Shaping a nanobody against an Actinomadura substrate-binding protein

The starting design is a 122-residue nanobody that rests its CDR2, CDR3 and part of its framework against a transporter substrate-binding domain-containing protein from Actinomadura. All structures and outcomes here come from a prediction model and may not reflect real binding.

Target: MQARRFDTIAAGMFITPERCSQVAFADPDYVATTAFMVPKGNPKGIKRFEDAAKQNIKVGVLTGAVEGDYCAKLGVKKGNVKTFADQPSAYEGLKAGRIDAIALTRISLADTLSKHPGAPYEITEAFVPQIDGKEQFGAGAFAFRKADNDLLSAFNGKLAELKQGDRLLPIIQPFGFSQSELPGSHTAAELCKG

Starting nanobody: QVQLQESGGGLVQAGDSLRLSCTTSGSILSNLDVGWFRQAPGEEREFGASIDILGLTKYADSVKGRFTISRDNAKNTVYLQMNSLKAEDTAVYYCAATESFDIIGHGGFNYWGQGTQVTVSS

A model of the two together, with the target as the first chain:
Amino acid sequence: MQARRFDTIAAGMFITPERCSQVAFADPDYVATTAFMVPKGNPKGIKRFEDAAKQNIKVGVLTGAVEGDYCAKLGVKKGNVKTFADQPSAYEGLKAGRIDAIALTRISLADTLSKHPGAPYEITEAFVPQIDGKEQFGAGAFAFRKADNDLLSAFNGKLAELKQGDRLLPIIQPFGFSQSELPGSHTAAELCKG
Amino acid sequence: QVQLQESGGGLVQAGDSLRLSCTTSGSILSNLDVGWFRQAPGEEREFGASIDILGLTKYADSVKGRFTISRDNAKNTVYLQMNSLKAEDTAVYYCAATESFDIIGHGGFNYWGQGTQVTVSS
């Protein structure tokens, strides 16, 4: 069912330079930041991938997700990276003690943990990994057809009003977003360049 | 629920070609990002190729130039054309998908097929 009754192509699509050749993105309305799911109290003190590398801990990641690449580039030994097909499997790996932490976006980990009330796990403070001096994050935005400049400009105007007035968080927070997912001053133009 | 069914696996000789198919149901393919992953015995499942709703493709270095992913939205089918097959391509191949508009799913693929065996003999 691909009946689009709106002038937008998609909401929440990550801005990438390749996608910018196909669609016109509004400025981002959220960013996806990184965190770990760890046992309550964070007994190994894991806050960043470098901590995991130094302590030789086993990190669970999802197949095809960027967190595996972050592990490799930030010094987590290949033998300490365990790849799972999906979040329920990674969660079971944590429960079984096959891994010490799960690395994913904060919002994805929050969704998984919300399905397990009372579980003895917590999600660490969200952060943005740096690789070679560059911040690593996803930025989600509405996508428009390239011909729809008027609609894009109007949407960006309203979005800027929400950001300027600190009104964006109350709108997105019911969907599981937090202050760590606020998009700051990032722009589509900047992100389209890579 | 999105359901994925792979087909087209089998036994082939090194240098041969093979085309895998992944048929989707429970959602419209045009709303899905789709990937092909593979798992050799004793190994972890590894990324092979993906195609997003805009038709943009990505490939693992080990298969670039030999494998081509494509989609036919009208048939709810994604294909993996595998050329110049090598013994090291022997694996169970899995189709995976996620809904592109699912904000929570940005960390990976949410739906997986049962897999199809590809065996490349020398």

Numbering is sequential along each chain. In CDR2, D52 forms a salt bridge with target R19, while I53, L54 and L56 cover target M13, E18, R19, Q22 and V23. In CDR3, I103, I104 and H106 lie against target F14, Y30, I107 and F177. Framework F37 and W112 meet target T63 and A85. Every change is in the nanobody, and each trial is compared with the baseline, the best design so far.

Trial 1 makes D102→R in CDR3 and is predicted to improve binding. The aspartate had no stable contact, whereas arginine forms a salt bridge with target D111, despite the like charge of target K115 nearby. The pose shifts and H106 gains a backbone hydrogen bond with target V66, so the benefit may go beyond charge pairing. R102 joins the baseline.

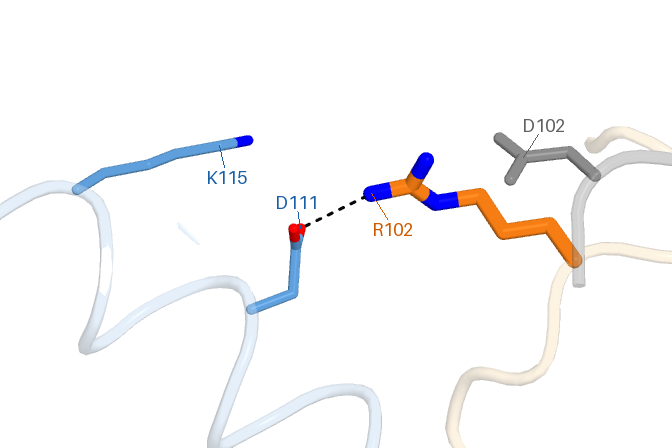
D102→R beside target D111 and K115, with the old side chain gray, the new one orange and target residues blue. The close-ups each come from a single predicted structure, whose polar contacts are dashed; the text goes by what most predictions agree on, which may be fewer bonds.

Trial 2 combines L54→V in CDR2 with F101→V, I103→L and G107→S in CDR3, and predicted affinity is far lower. V54 loses target M13 and R19, V101 only grazes target G12, and L103 trades its neighbors for target F177. The pose moves, plausibly because smaller side chains fill the interface less well, but no single change can be blamed.

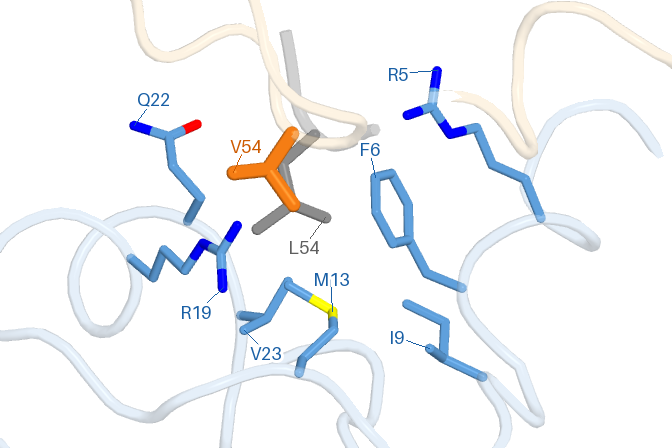
L54→V near target M13, R19, Q22 and V23.

Trial 3 makes I103→L alone, which comes out about level in the prediction. Leucine keeps target F14 and Y30 and adds F177, while giving up A32, I107 and a backbone hydrogen bond to T105. Either hydrophobic shape seems to suit these aromatic rings. The baseline keeps I103.

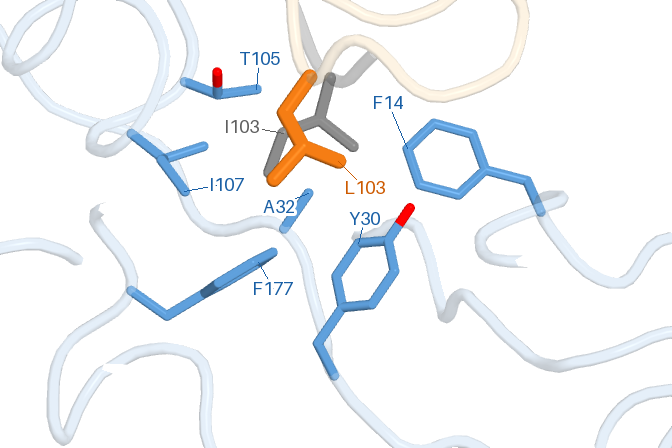
I103→L among target F14, Y30, I107 and F177.

Trial 4 brings together D33→N in CDR1, L54→G, F101→L and R102→K, and is expected to hurt binding badly. The model cannot place this variant reliably. Neutralizing D33, which in the baseline pairs with target R19, and stripping the L54 side chain from the same patch are plausible causes.

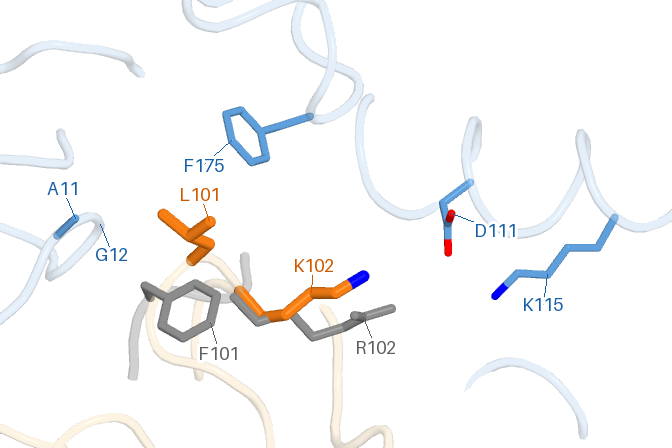
F101→L and R102→K with target A11, G12, D111 and K115.

Trial 5, G105→L in CDR3, is computed to be favorable. Glycine only skimmed the surface, while leucine packs against target L62, probably burying hydrophobic area that was unused. The loop also rearranges: I104 takes over target F14, Y30 and the backbone hydrogen bond to T105 from I103. L105 is carried forward.

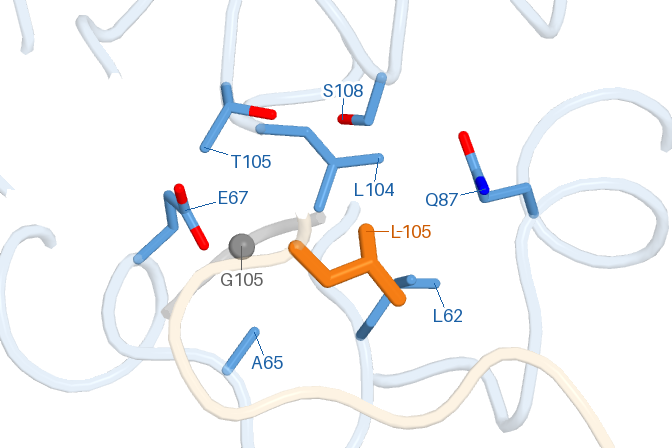
G105→L with target L62, A65, T105 and S108.

Trial 6 makes D33→H, L56→R, H106→Y and G108→H, and comes out far behind in the prediction. No dependable pose emerges, so explanations are tentative. The changes remove the acidic partner of target R19, put a positive charge where L56 lay against that arginine, and add bulk to CDR3.

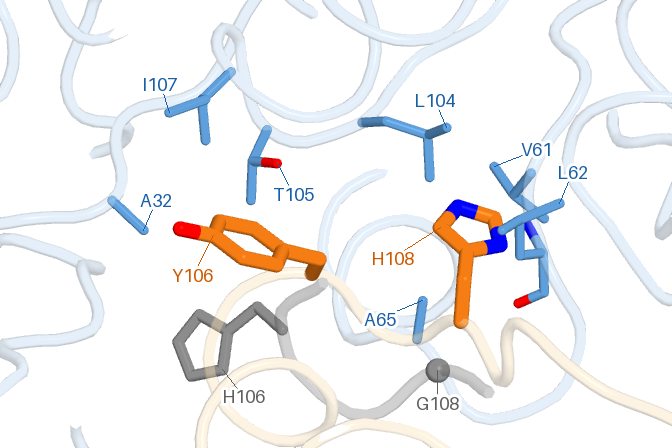
H106→Y and G108→H laid onto the earlier design's pose, near target L62, A65, L104 and T105.

Trial 7, T98→V near the base of CDR3, is predicted to impair binding. Neither residue holds a target contact, yet the pose shifts, L105 leaves target L62, and H106 loses target F14 and its hydrogen bond with V66. The threonine may support the loop's shape, though its contacts do not explain the result.

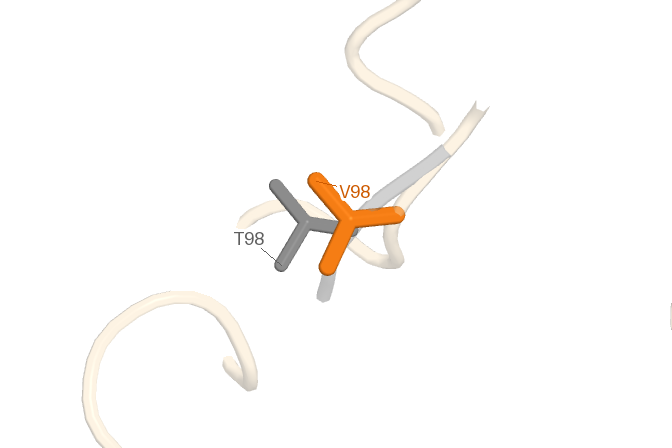
T98→V, with no target residue close enough to draw.

Trial 8 combines I53→V, L56→T, H106→Y and G108→Y, and is computed to be strongly unfavorable. Y108 gains packing on target L62 and a hydrogen bond to E67. However, the pose shifts, Y106 loses target V66 and F137, and T56 loses R19 and Q22. The new contacts apparently cannot make up for those lost.

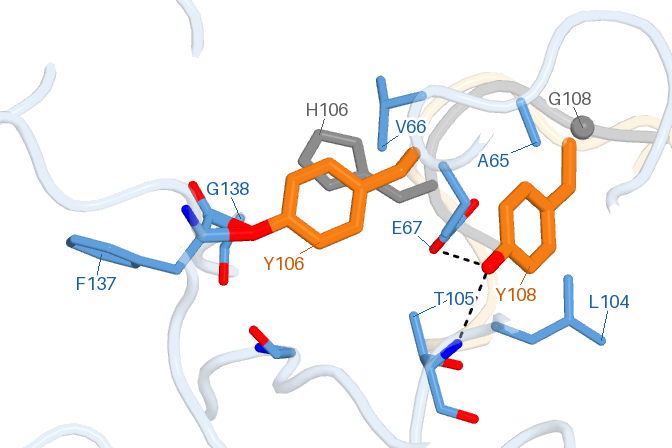
H106→Y and G108→Y among target A65, V66, E67, T105 and F137.

Trial 9 makes N31→I in CDR1, L56→I, F101→R and H106→E, and predicted affinity is much lower. Position 31 stays out of contact, and I56 keeps the leucine's partners. In the shifted pose, R101 loses a backbone hydrogen bond with target A11, and E106 leaves target F14, V66 and F137 for Q87 and S108. These CDR3 losses are the likelier cause.

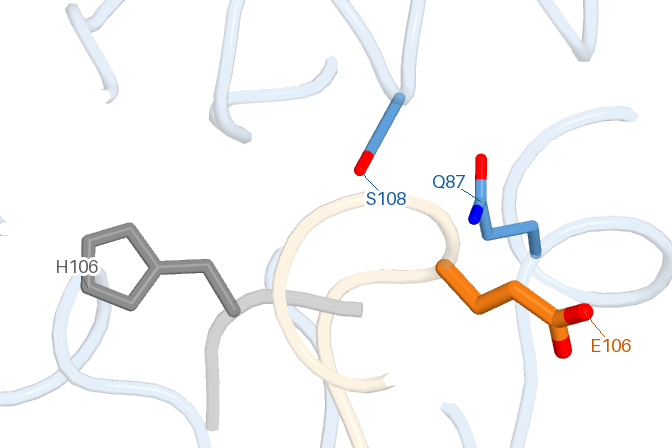
H106→E with target Q87 and S108, the old binder laid onto the new pose.

Trial 10, H106→R, leaves predicted affinity essentially unchanged. Arginine preserves the contacts with target F14, V66 and F137, and adds hydrogen bonds to target Y70 and the F137 backbone. The cost of burying a flexible, charged side chain may offset them. H106 stays in the baseline.

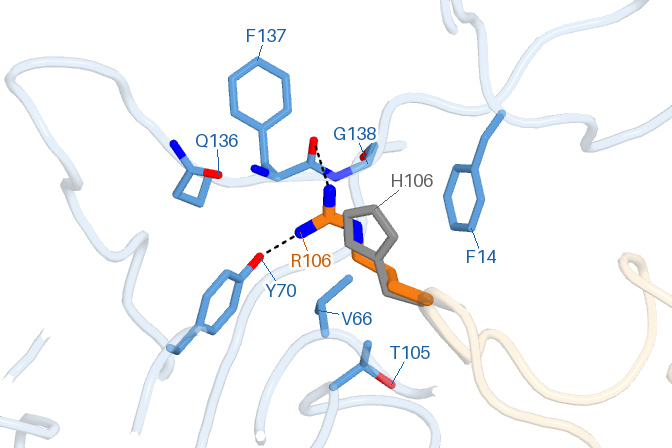
H106→R among target F14, V66, Y70 and F137.

Trial 11 rewrites a stretch of CDR3 with R102→K, I103→F, I104→G and L105→F, and is predicted to impair binding severely. R102 already lacks a stable contact in this baseline, as does the lysine. G104 gives up packing on target F14, Y30, I107 and F177, F105 leaves target L62, and F103 makes only glancing contact. Lost hydrophobic packing is a reasonable explanation.

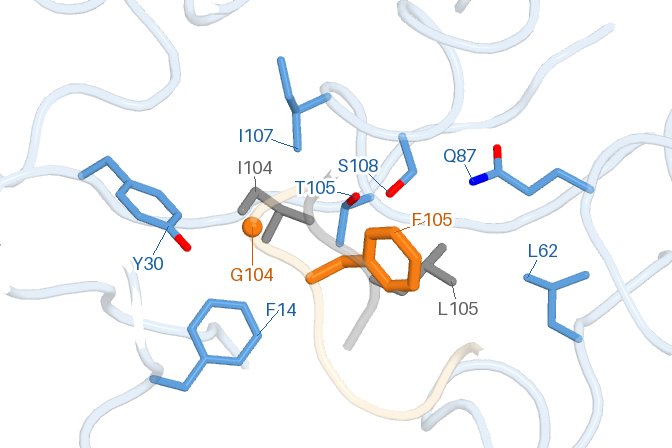
I104→G and L105→F near target F14, Y30, L62, I107 and S108.

Trial 12, I103→A, comes out well behind in the prediction, by a large margin. Isoleucine lay against target S108 and D111, and alanine holds no contact. The pose shifts, and I104, L105 and H106 lose their links to target T105, L62 and V66, respectively. In this version of the loop, the larger side chain seems to keep its neighbors in place.

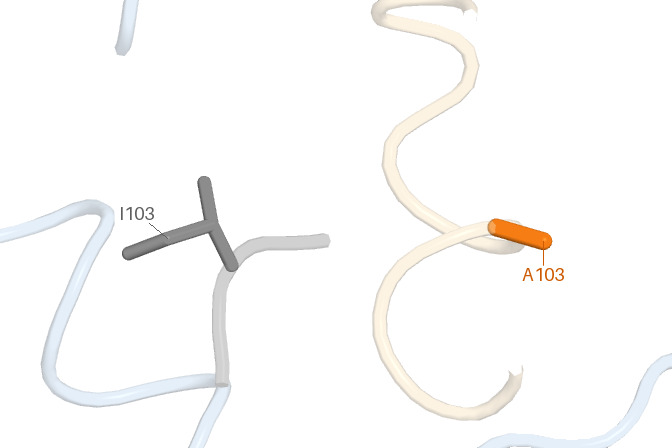
I103→A, with the old binder laid onto the new pose and no target residue close enough to draw.

Trial 13, D33→L, is expected to hurt binding greatly. Leucine cannot replace the salt bridge with target R19 and finds no other partner, while I104 and H106 also lose some packing. This isolated change suggests that the charge pair matters, and that its loss contributed in trials 4 and 6.

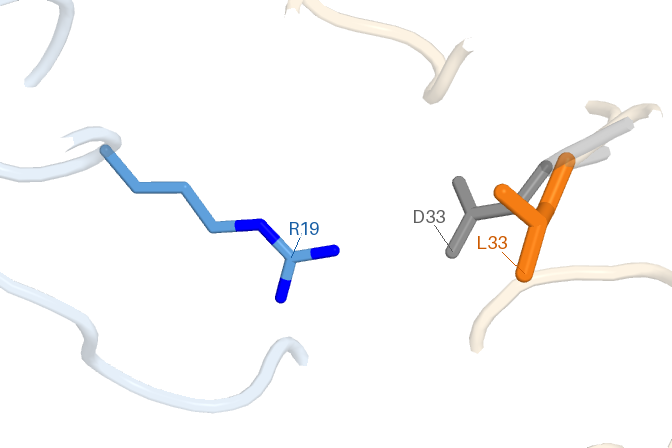
D33→L beside target R19.

Trial 14, I53→V, is computed to be roughly neutral. The shorter side chain only brushes target M13, where isoleucine packed against it. That contact seems to contribute little, making this change an unlikely main cause in trial 8. The baseline keeps I53.

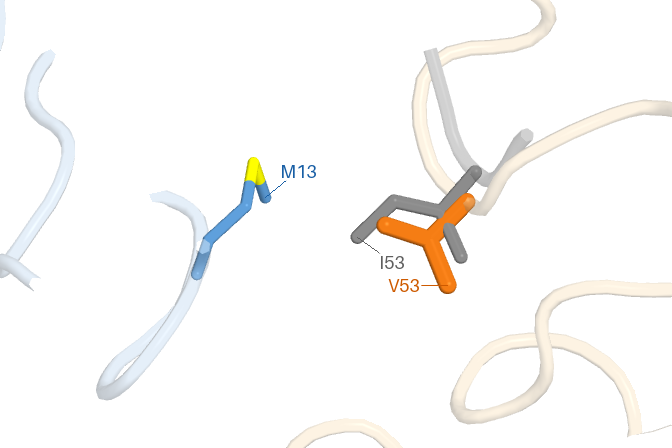
I53→V beside target M13.

Trial 15 combines S100→G, I103→A, H106→R and F109→Y in CDR3, and is predicted to improve binding. A103 now packs on target F14 and hydrogen-bonds through its backbone to target G12 and Y30, while R102 pairs with the backbone of target A11 and G12. R106 again reaches target Y70 and F137, and positions 100 and 109 remain marginal contacts. Since I103→A alone was strongly unfavorable and H106→R neutral, the gain seems to need the combination. Perhaps G100 lets the loop bend differently, but no variant isolates it. All four changes are kept.

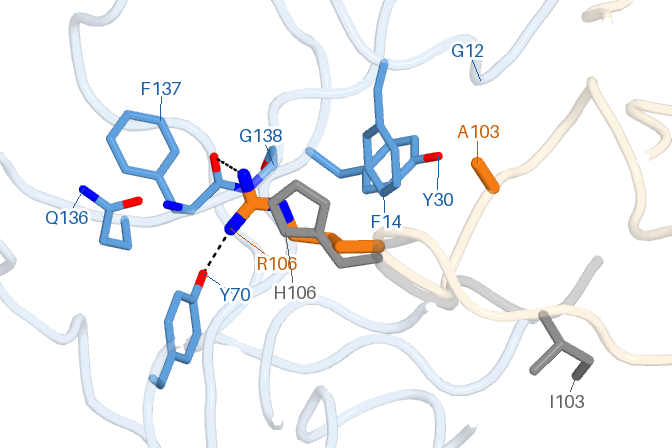
H106→R and I103→A with target G12, F14, Y30, Y70 and F137.

This design is the overall best, with a confidently modelled interface and far higher predicted affinity than the start. It carries S100→G, D102→R, I103→A, G105→L, H106→R and F109→Y.

Final nanobody: QVQLQESGGGLVQAGDSLRLSCTTSGSILSNLDVGWFRQAPGEEREFGASIDILGLTKYADSVKGRFTISRDNAKNTVYLQMNSLKAEDTAVYYCAATEGFRAILRGGYNYWGQGTQVTVSS

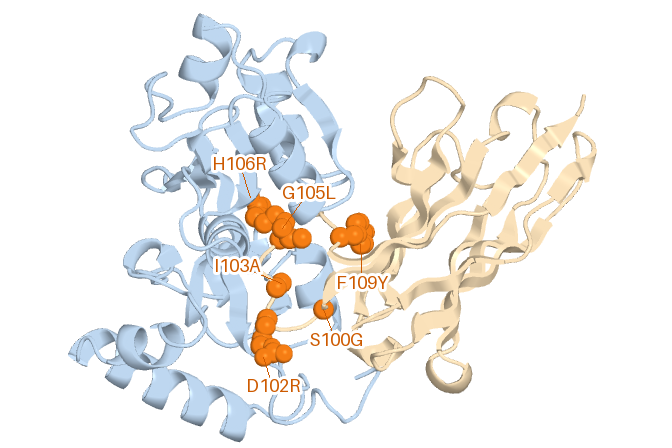
The whole final complex, with the target pale blue, the binder pale orange and side chains that differ from the start as orange spheres.

The predictions favor a binder that meets target R19 with acidic side chains at 33 and 52, with leucines at 54 and 56 covering the surrounding surface. In CDR3, they favor hydrophobic I104 against target I107 and F177, leucine at 105 against target L62, and histidine or arginine at 106 among target F14, V66 and F137. Position 103 depends on context: isoleucine or leucine serves in the earlier loop, and alanine only with accompanying changes, where the backbone at 102 and 103 pairs with target A11 and G12. Framework F37 and W112 supply aromatic packing around target T63 and A85.

The predictions argue against removing the charge at 33 or swapping T98 for valine. Shrinking 54 or 104, placing tyrosine or glutamate at 106, and adding bulk at 108 also look risky, though these appear only in combinations.